User: Which surface of the tellurite resistance protein TerB, from Myxococcota, does this 65-residue minibinder cover?

Target: MLDFPIAELITPEEQVAVARAVAIMASRDNQVSDSERHFVEELMGQMMLLPEERDLVRREFSHPSDLSNVARSVQHREARIFLFYQAVCAALADNKIVDGEMDALLFLAEAFNFRREHATAFIAWVRDTLDLRERGQQLLIEM

Starting binder: DEEEERVIRQIRSFLSEFVHYIRAGDEEGIERLLERIAEAAIENPAIEYFLYDLYTILYFIYFLN

Here is the predicted structure of the unmutated complex.
């Protein structure tokens, strides 16, 4: 059910906040990996962000805002869940979550009033689904 | 491309209203909005696809709760 069009259950402003938050997290060590940048660009395309909205998101790569301020602007449950999911997927773009990314994810979970054990289980679940998808794609290539 | 951007802005405006009415539980607002979107969808496939997506969402909300 998380994969039905949840982006159409949140406002355009919330979509922009989601993309901004993910871009901020990708920039935490003043280095943005190519995979994280690519993830954010694809996310913006999937949500059909307008050019000016995409510019707002891209600015976070070089001049990241305070994650807490962006997180505070997202108040509805659907938008919080969507943001957290996308943040986890972005952090896993390189197949591993480094300590700084994990710290940011746990901060988001607390800010969104998610129970920590549910948030950690959800992160593990996302990792497992991505691993299964990769294994399935590898099998198709070998066939 | 200015035409494609104009259509996208229109769809995003419709989306903003849709989410507002959904969160408010305003079924009459949803019905009026869907009529406006259907009128805009005449001869516009992108808006027609968006309208279809909204009907799909409403089906899941209405019949899965």
């Amino acid at each position: 059910m998380l994969d039905f069009p949840i982006a159409e259950l949140i406002t355009p402003e919330e979509q922009v906040a989601v993309a901004r938050a993910v871009a901020i997290m990708a920039s935490r060590d003043n280095q943005v990996s190519d995979s994280e940048r690519h993830f954010v660009e694809e996310l913006m395309g999937q949500m059909m962000l307008l050019p000016e909205e995409r510019d707002l998101v891209r600015r976070e790569f070089s001049h990241p805002s305070d994650l807490s301020n962006v997180a505070r602007s997202v108040q509805h449950r659907e938008a919080r869940i969507f943001l957290f999911y996308q943040a986890v997927c972005a952090a896993l773009a390189d197949n591993k979550i480094v300590d700084g990314e994990m710290d940011a994810l746990l901060f988001l979970a607390e800010a969104f009033n998610f129970r920590r054990e549910h948030a950690t289980a959800f992160i593990a679940w996302v990792r497992d689904t991505l691993d299964l998808r990769e294994r399935g794609q590898q099998l198709l290539i070998e066939m | 491309d200015e035409e494609e951007e104009r259509v996208i802005r229109q769809i995003r405006s419709f989306l903003s209203e849709f989410v507002h009415y959904i969160r408010a539980g305003d079924e009459e607002g949803i019905e009026r909005l869907l009529e406006r979107i259907a009128e805009a969808a005449i001869e516009n496939p992108a808006i027609e696809y968006f309208l279809y997506d909204l009907y799909t969402i409403l089906y899941f909300i209405y019949f899965l709760n």

Model: It covers a patch formed mainly by two stretches of helix and loop, the target's Pro5 to Gln15 and Met47 to Glu53, along with His76. Leucines and prolines lie among glutamates there, so the surface is both greasy and acidic. The binder meets it with helices 1 and 3. All structures and outcomes here are model-based predictions, untested by experiment.

User: Call the best design so far the template, beginning with this one. Is the Ile8Tyr variant a gain or a loss for binding?

Model: A predicted loss. The binder's Ile8, on helix 1, rests against the target's Leu50. With tyrosine, the complex has no reliable modelled arrangement, so the new contacts are unknown. The larger ring may fit poorly there.

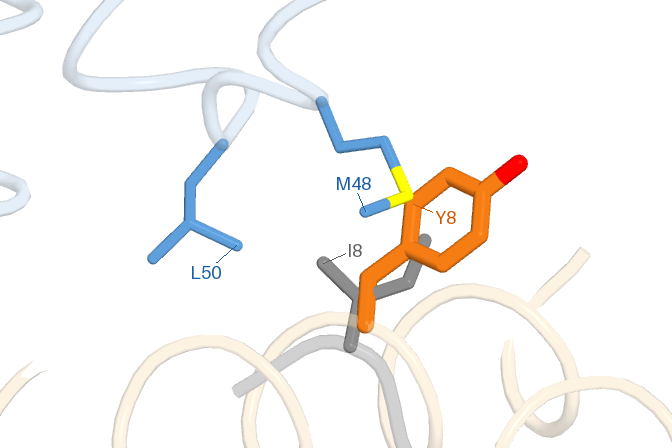
Ile8Tyr is shown with the old side chain in gray, the new one in orange and the target's Met48 and Leu50 in blue. Here and below, any dashes link polar atoms that lie close in one sampled model; only those that persist from model to model count as bonds in the text.

User: Is Val19His better, worse or the same as the template for binding?

Model: Far worse, by prediction. Val19, on binder helix 1, nestles against the target's Leu9, Ile10 and Thr11. The histidine variant cannot be placed with confidence, which suggests that a bigger, polar ring is a poor substitute for a compact hydrophobic group.

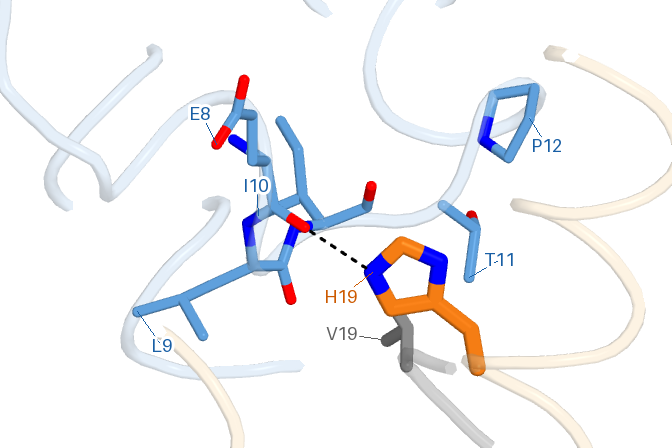
Val19His is shown with target residues Glu8 through Pro12.

User: Is Arg23His an improvement over the template?

Model: No, it is a large predicted step backward. From helix 1, the binder's Arg23 hydrogen-bonds to the backbone of the target's Leu9, forms a salt bridge with Glu14 and leans on His76. No dependable binding geometry emerges for histidine. Being shorter and mostly uncharged, it probably cannot reproduce those polar links.

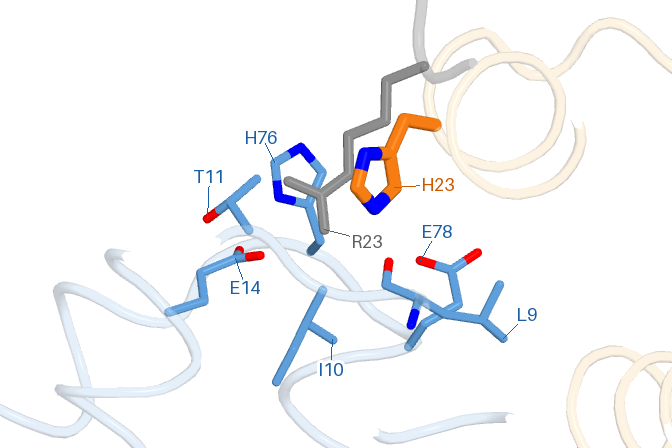
Arg23His is shown with target residues including Leu9, Glu14 and His76.

User: Would Arg9Glu strengthen the binder's grip?

Model: No, the modelled grip weakens greatly. Arg9, on binder helix 1, lies against the target's Leu50 and pairs with Glu52. The variant's placement is uncertain, but reversing the charge would be expected to turn that attraction into repulsion.

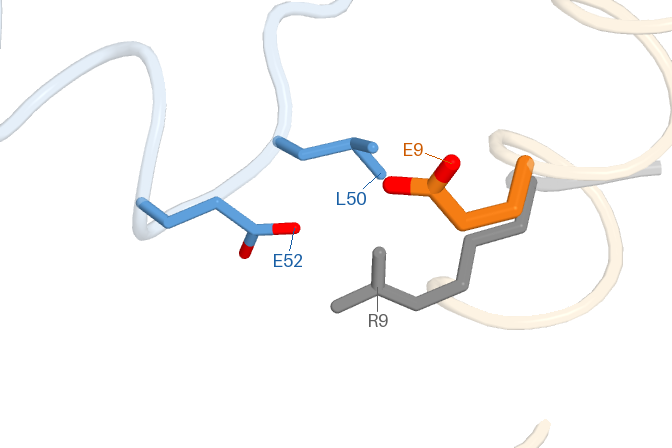
Arg9Glu is laid onto the template's pose beside the target's Leu50 and Glu52.

User: Is Asp53Phe likely to harm binding?

Model: Yes, it is predicted to be harmful. Asp53, on binder helix 3, touches the target's Glu8 despite their shared negative charge. Phenylalanine removes that repulsion, yet yields no trustworthy docking arrangement. A bulky nonpolar ring may simply be a poor neighbour for a carboxylate.

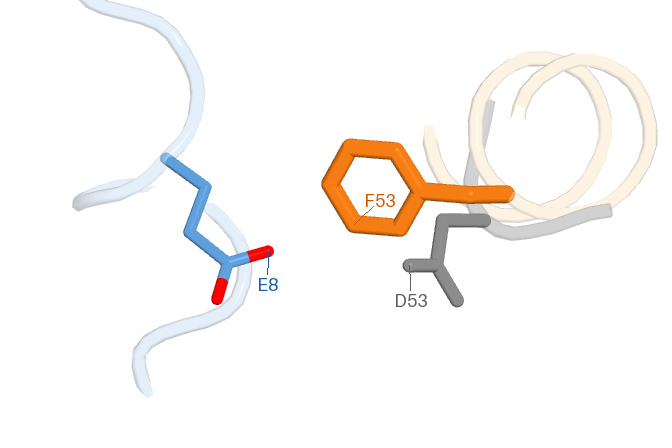
Asp53Phe is shown with the target's Glu8.

User: What does Arg9Pro do to the strength of the complex?

Model: It weakens it sharply in the prediction, leaving the binder's position unresolved. Proline cannot supply the salt bridge from the binder's Arg9 to the target's Glu52. It also lacks a backbone amide hydrogen and may distort helix 1.

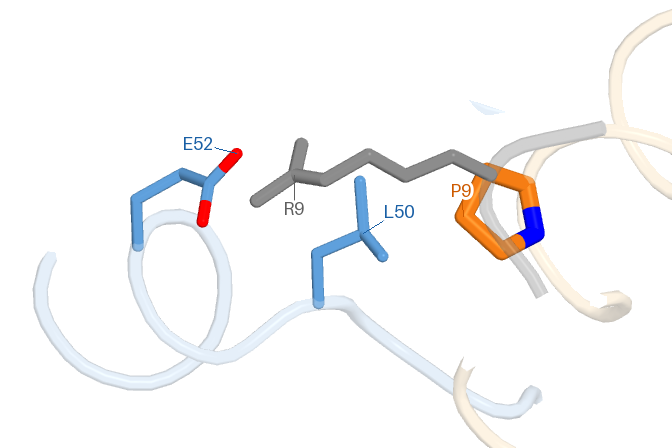
Arg9Pro is overlaid on the template's pose with the target's Leu50 and Glu52.

User: Is Leu64Met a gain or a loss for binding?

Model: Neither; the prediction is a wash. Position 64, near the end of binder helix 3, makes no lasting target contact as leucine or methionine, which probably explains the indifference. The template keeps leucine.

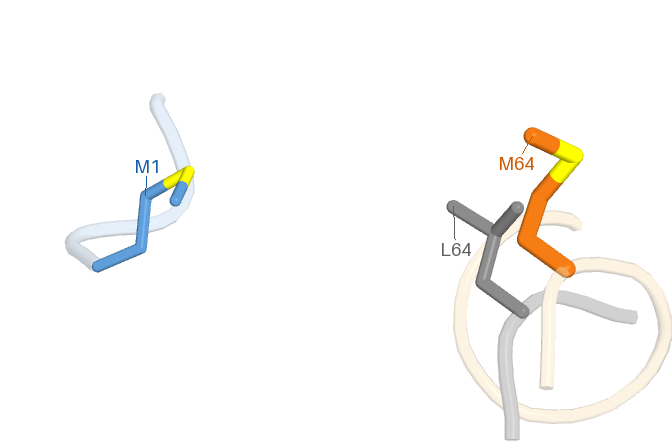
Leu64Met is shown with the target's Met1.

User: Is Ile57Phe better, worse or the same as the template?

Model: Worse, as modelled. Ile57, on binder helix 3, sits against the target's Pro5, Glu8 and Leu9. With phenylalanine, no convincing fit emerges. The ring may be too bulky to let the helix settle against this surface.

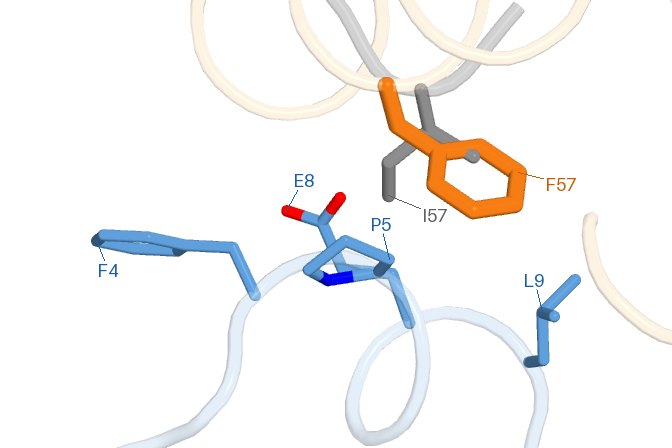
Ile57Phe is shown with the target's Phe4, Pro5, Glu8 and Leu9.

User: Is Ile57Thr an improvement over the template?

Model: Yes, a predicted improvement, and it becomes the template. Threonine keeps isoleucine's contacts with the target's Glu8 and Leu9 but gives up Pro5. Elsewhere on helix 3, the binder's Leu54, Phe60 and Ile61 now meet the target's Glu8, Pro5 and Leu9, respectively. A smaller side chain plausibly lets its neighbours come closer.

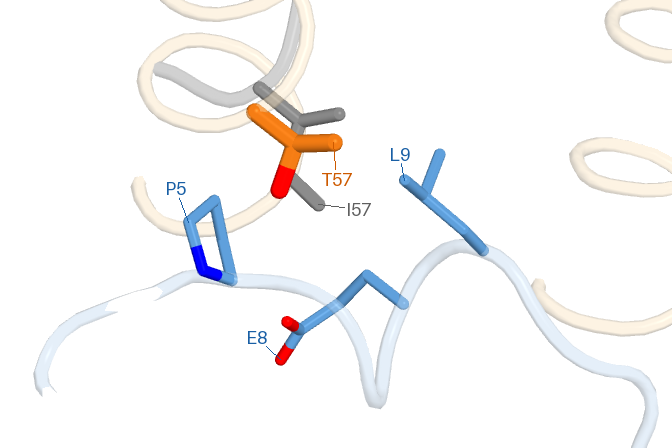
Ile57Thr is shown with the target's Pro5, Glu8 and Leu9.

User: Would Ser16Val strengthen the new template's grip?

Model: No, it weakens the predicted grip. Both side chains touch the target's Pro12 from helix 1. However, the binder's Arg12 loses its hydrogen bonds to the target's Gln15 and Met47 backbone, along with its contact with Leu49. The branched valine may nudge the helix enough to disturb that arginine one turn away.

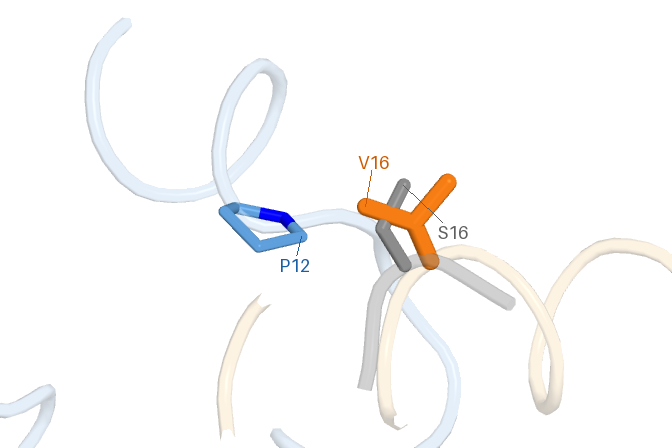
Ser16Val is shown with the target's Pro12.

User: Is Leu15Ser likely to harm binding?

Model: Yes, the expected harm is severe. Leu15, on binder helix 1, presses against the target's Glu8 and Pro12, and the serine variant has no well-defined place on the target. A small polar group probably leaves the space that leucine fills unoccupied.

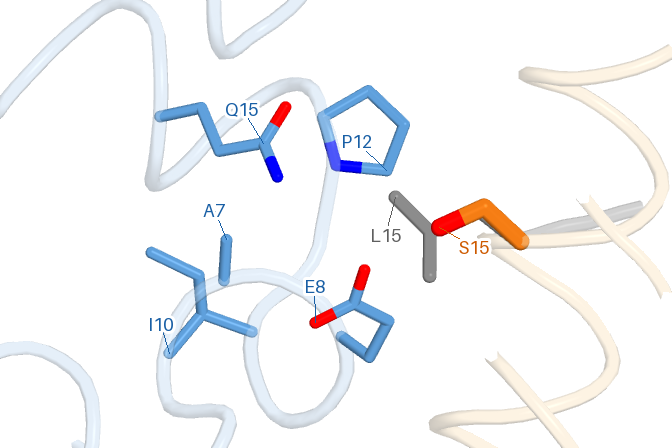
Leu15Ser is shown with target residues including Glu8, Ile10 and Pro12.

User: What does Phe60Tyr do to the strength of the complex?

Model: It strengthens the modelled complex and joins Ile57Thr in the template. Either ring on binder helix 3 lies against the target's Pro5, and the binder's Thr57 now reaches that proline too. Aromatic faces pair well with proline rings. The added hydroxyl shows no hydrogen bond to the target, so the gain may reflect subtly better seating.

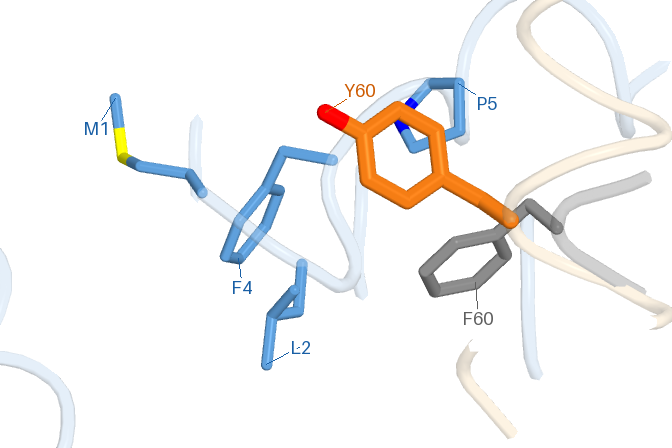
Phe60Tyr is shown with the target's Met1, Leu2, Phe4 and Pro5.

User: Is Tyr60Ala a gain or a loss for binding?

Model: A large predicted loss. The binder's Tyr60 covers the target's Pro5, whereas alanine maintains no contact with the target. This supports the idea that the ring provides valuable packing, and tyrosine stays.

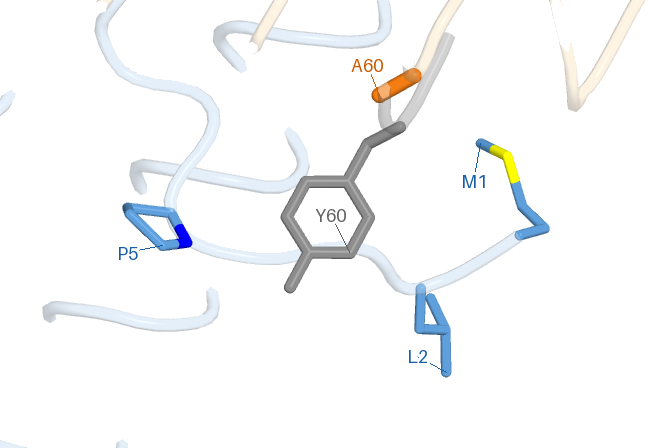
Tyr60Ala is shown with the target's Met1, Leu2 and Pro5.

User: Is Asp53Tyr better, worse or the same as the template?

Model: Worse, by prediction. The binder's Asp53 holds a negative charge near the target's Glu8, and tyrosine removes it but only grazes that glutamate. As with phenylalanine, an aromatic ring seems to find little useful contact here.

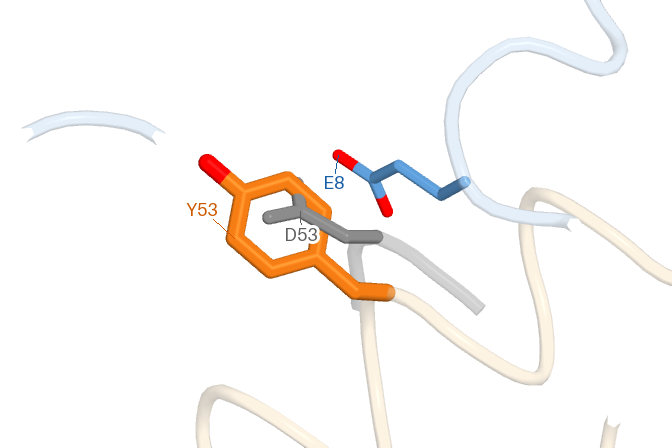
Asp53Tyr is shown with the target's Glu8.

User: Is Asp53Lys an improvement over the template?

Model: Yes, a computed improvement, carried forward with Ile57Thr+Phe60Tyr. Lysine lies along the target's Glu8 and forms a salt bridge with it, where aspartate presents a like charge. Turning repulsion into attraction is the likely benefit. Over on helix 1, the binder's Arg23 also gains a hydrogen bond to the target's His76.

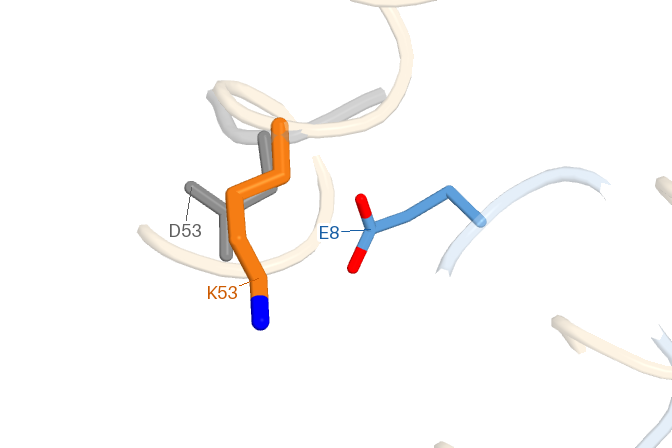
Asp53Lys is shown with the target's Glu8.

User: Would Arg9His strengthen the grip of this template?

Model: No, the computed grip weakens. Histidine preserves the contact with the target's Leu50 but loses the salt bridge to Glu52. Hydrogen bonds from the binder's Arg12 to the target's Gln15, and from the binder's Arg23 to the target's His76, also disappear. Taken with the glutamate and proline variants, this suggests that position 9 needs reach and positive charge.

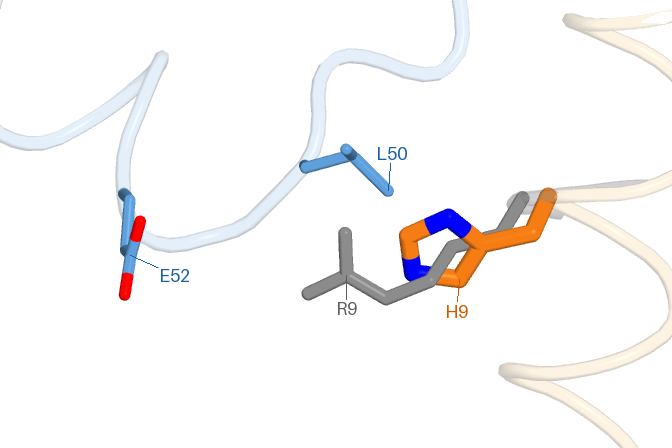
Arg9His is shown with the target's Leu50 and Glu52.

User: Is Arg23Val likely to harm binding?

Model: Yes, it is predicted to be very harmful. The binder's Arg23 hydrogen-bonds to the target's Leu9 backbone and His76 and pairs with Glu14, while valine merely brushes His76. Like histidine, it apparently lacks the length and charge to tie these residues together.

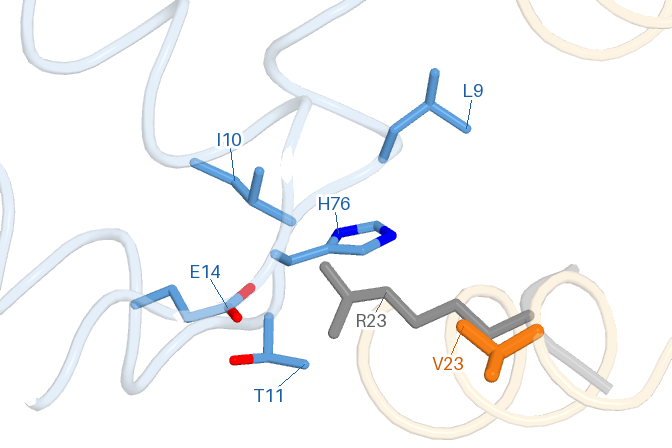
Arg23Val is shown with target residues including Leu9, Glu14 and His76.

User: Which variant ranks best overall?

Model: Asp53Lys+Ile57Thr+Phe60Tyr, with all its mutations on helix 3. Its predicted binding is far better than that of the starting design, and its interface is modelled with confidence.

Its sequence: DEEEERVIRQIRSFLSEFVHYIRAGDEEGIERLLERIAEAAIENPAIEYFLYKLYTTLYYIYFLN

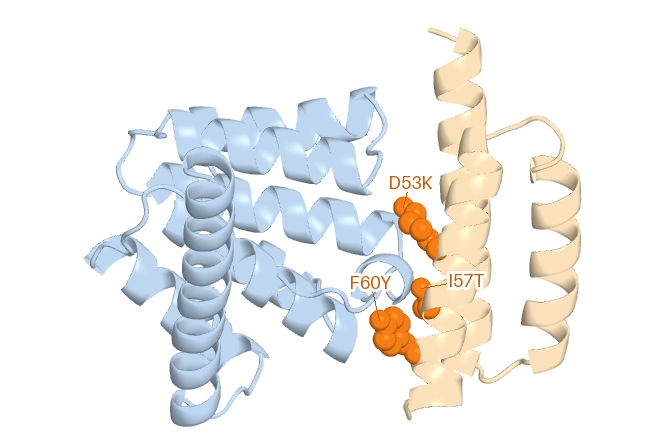
The whole complex shows the target in pale blue and the binder in pale orange, with the side chains of Asp53Lys+Ile57Thr+Phe60Tyr as orange spheres.

User: What does this target want from a binder?

Model: The predictions favor long, positive side chains facing its glutamates. The binder's Arg9, Arg23 and Lys53 pair with the target's Glu52, Glu14 and Glu8, respectively. The binder's Arg12 also looks central, linking the target's Glu53, Gln15 and the backbone of Met47 and Met48, though no variant tests it directly.

Between those charges, they favor packing of carefully matched size. On binder helix 1, that means aliphatic Ile8, Leu15 and Val19, with a small Ser16 beside the target's Pro12. On helix 3, it means a compact Thr57 and an aromatic ring at 60, preferably tyrosine, over the target's Pro5.

In the binder, they disfavor replacing the arginines at 9 and 23 with shorter, neutral or acidic residues, putting aromatic rings at 8, 19, 53 or 57, introducing valine at 16, and trimming the side chains at 15 or 60.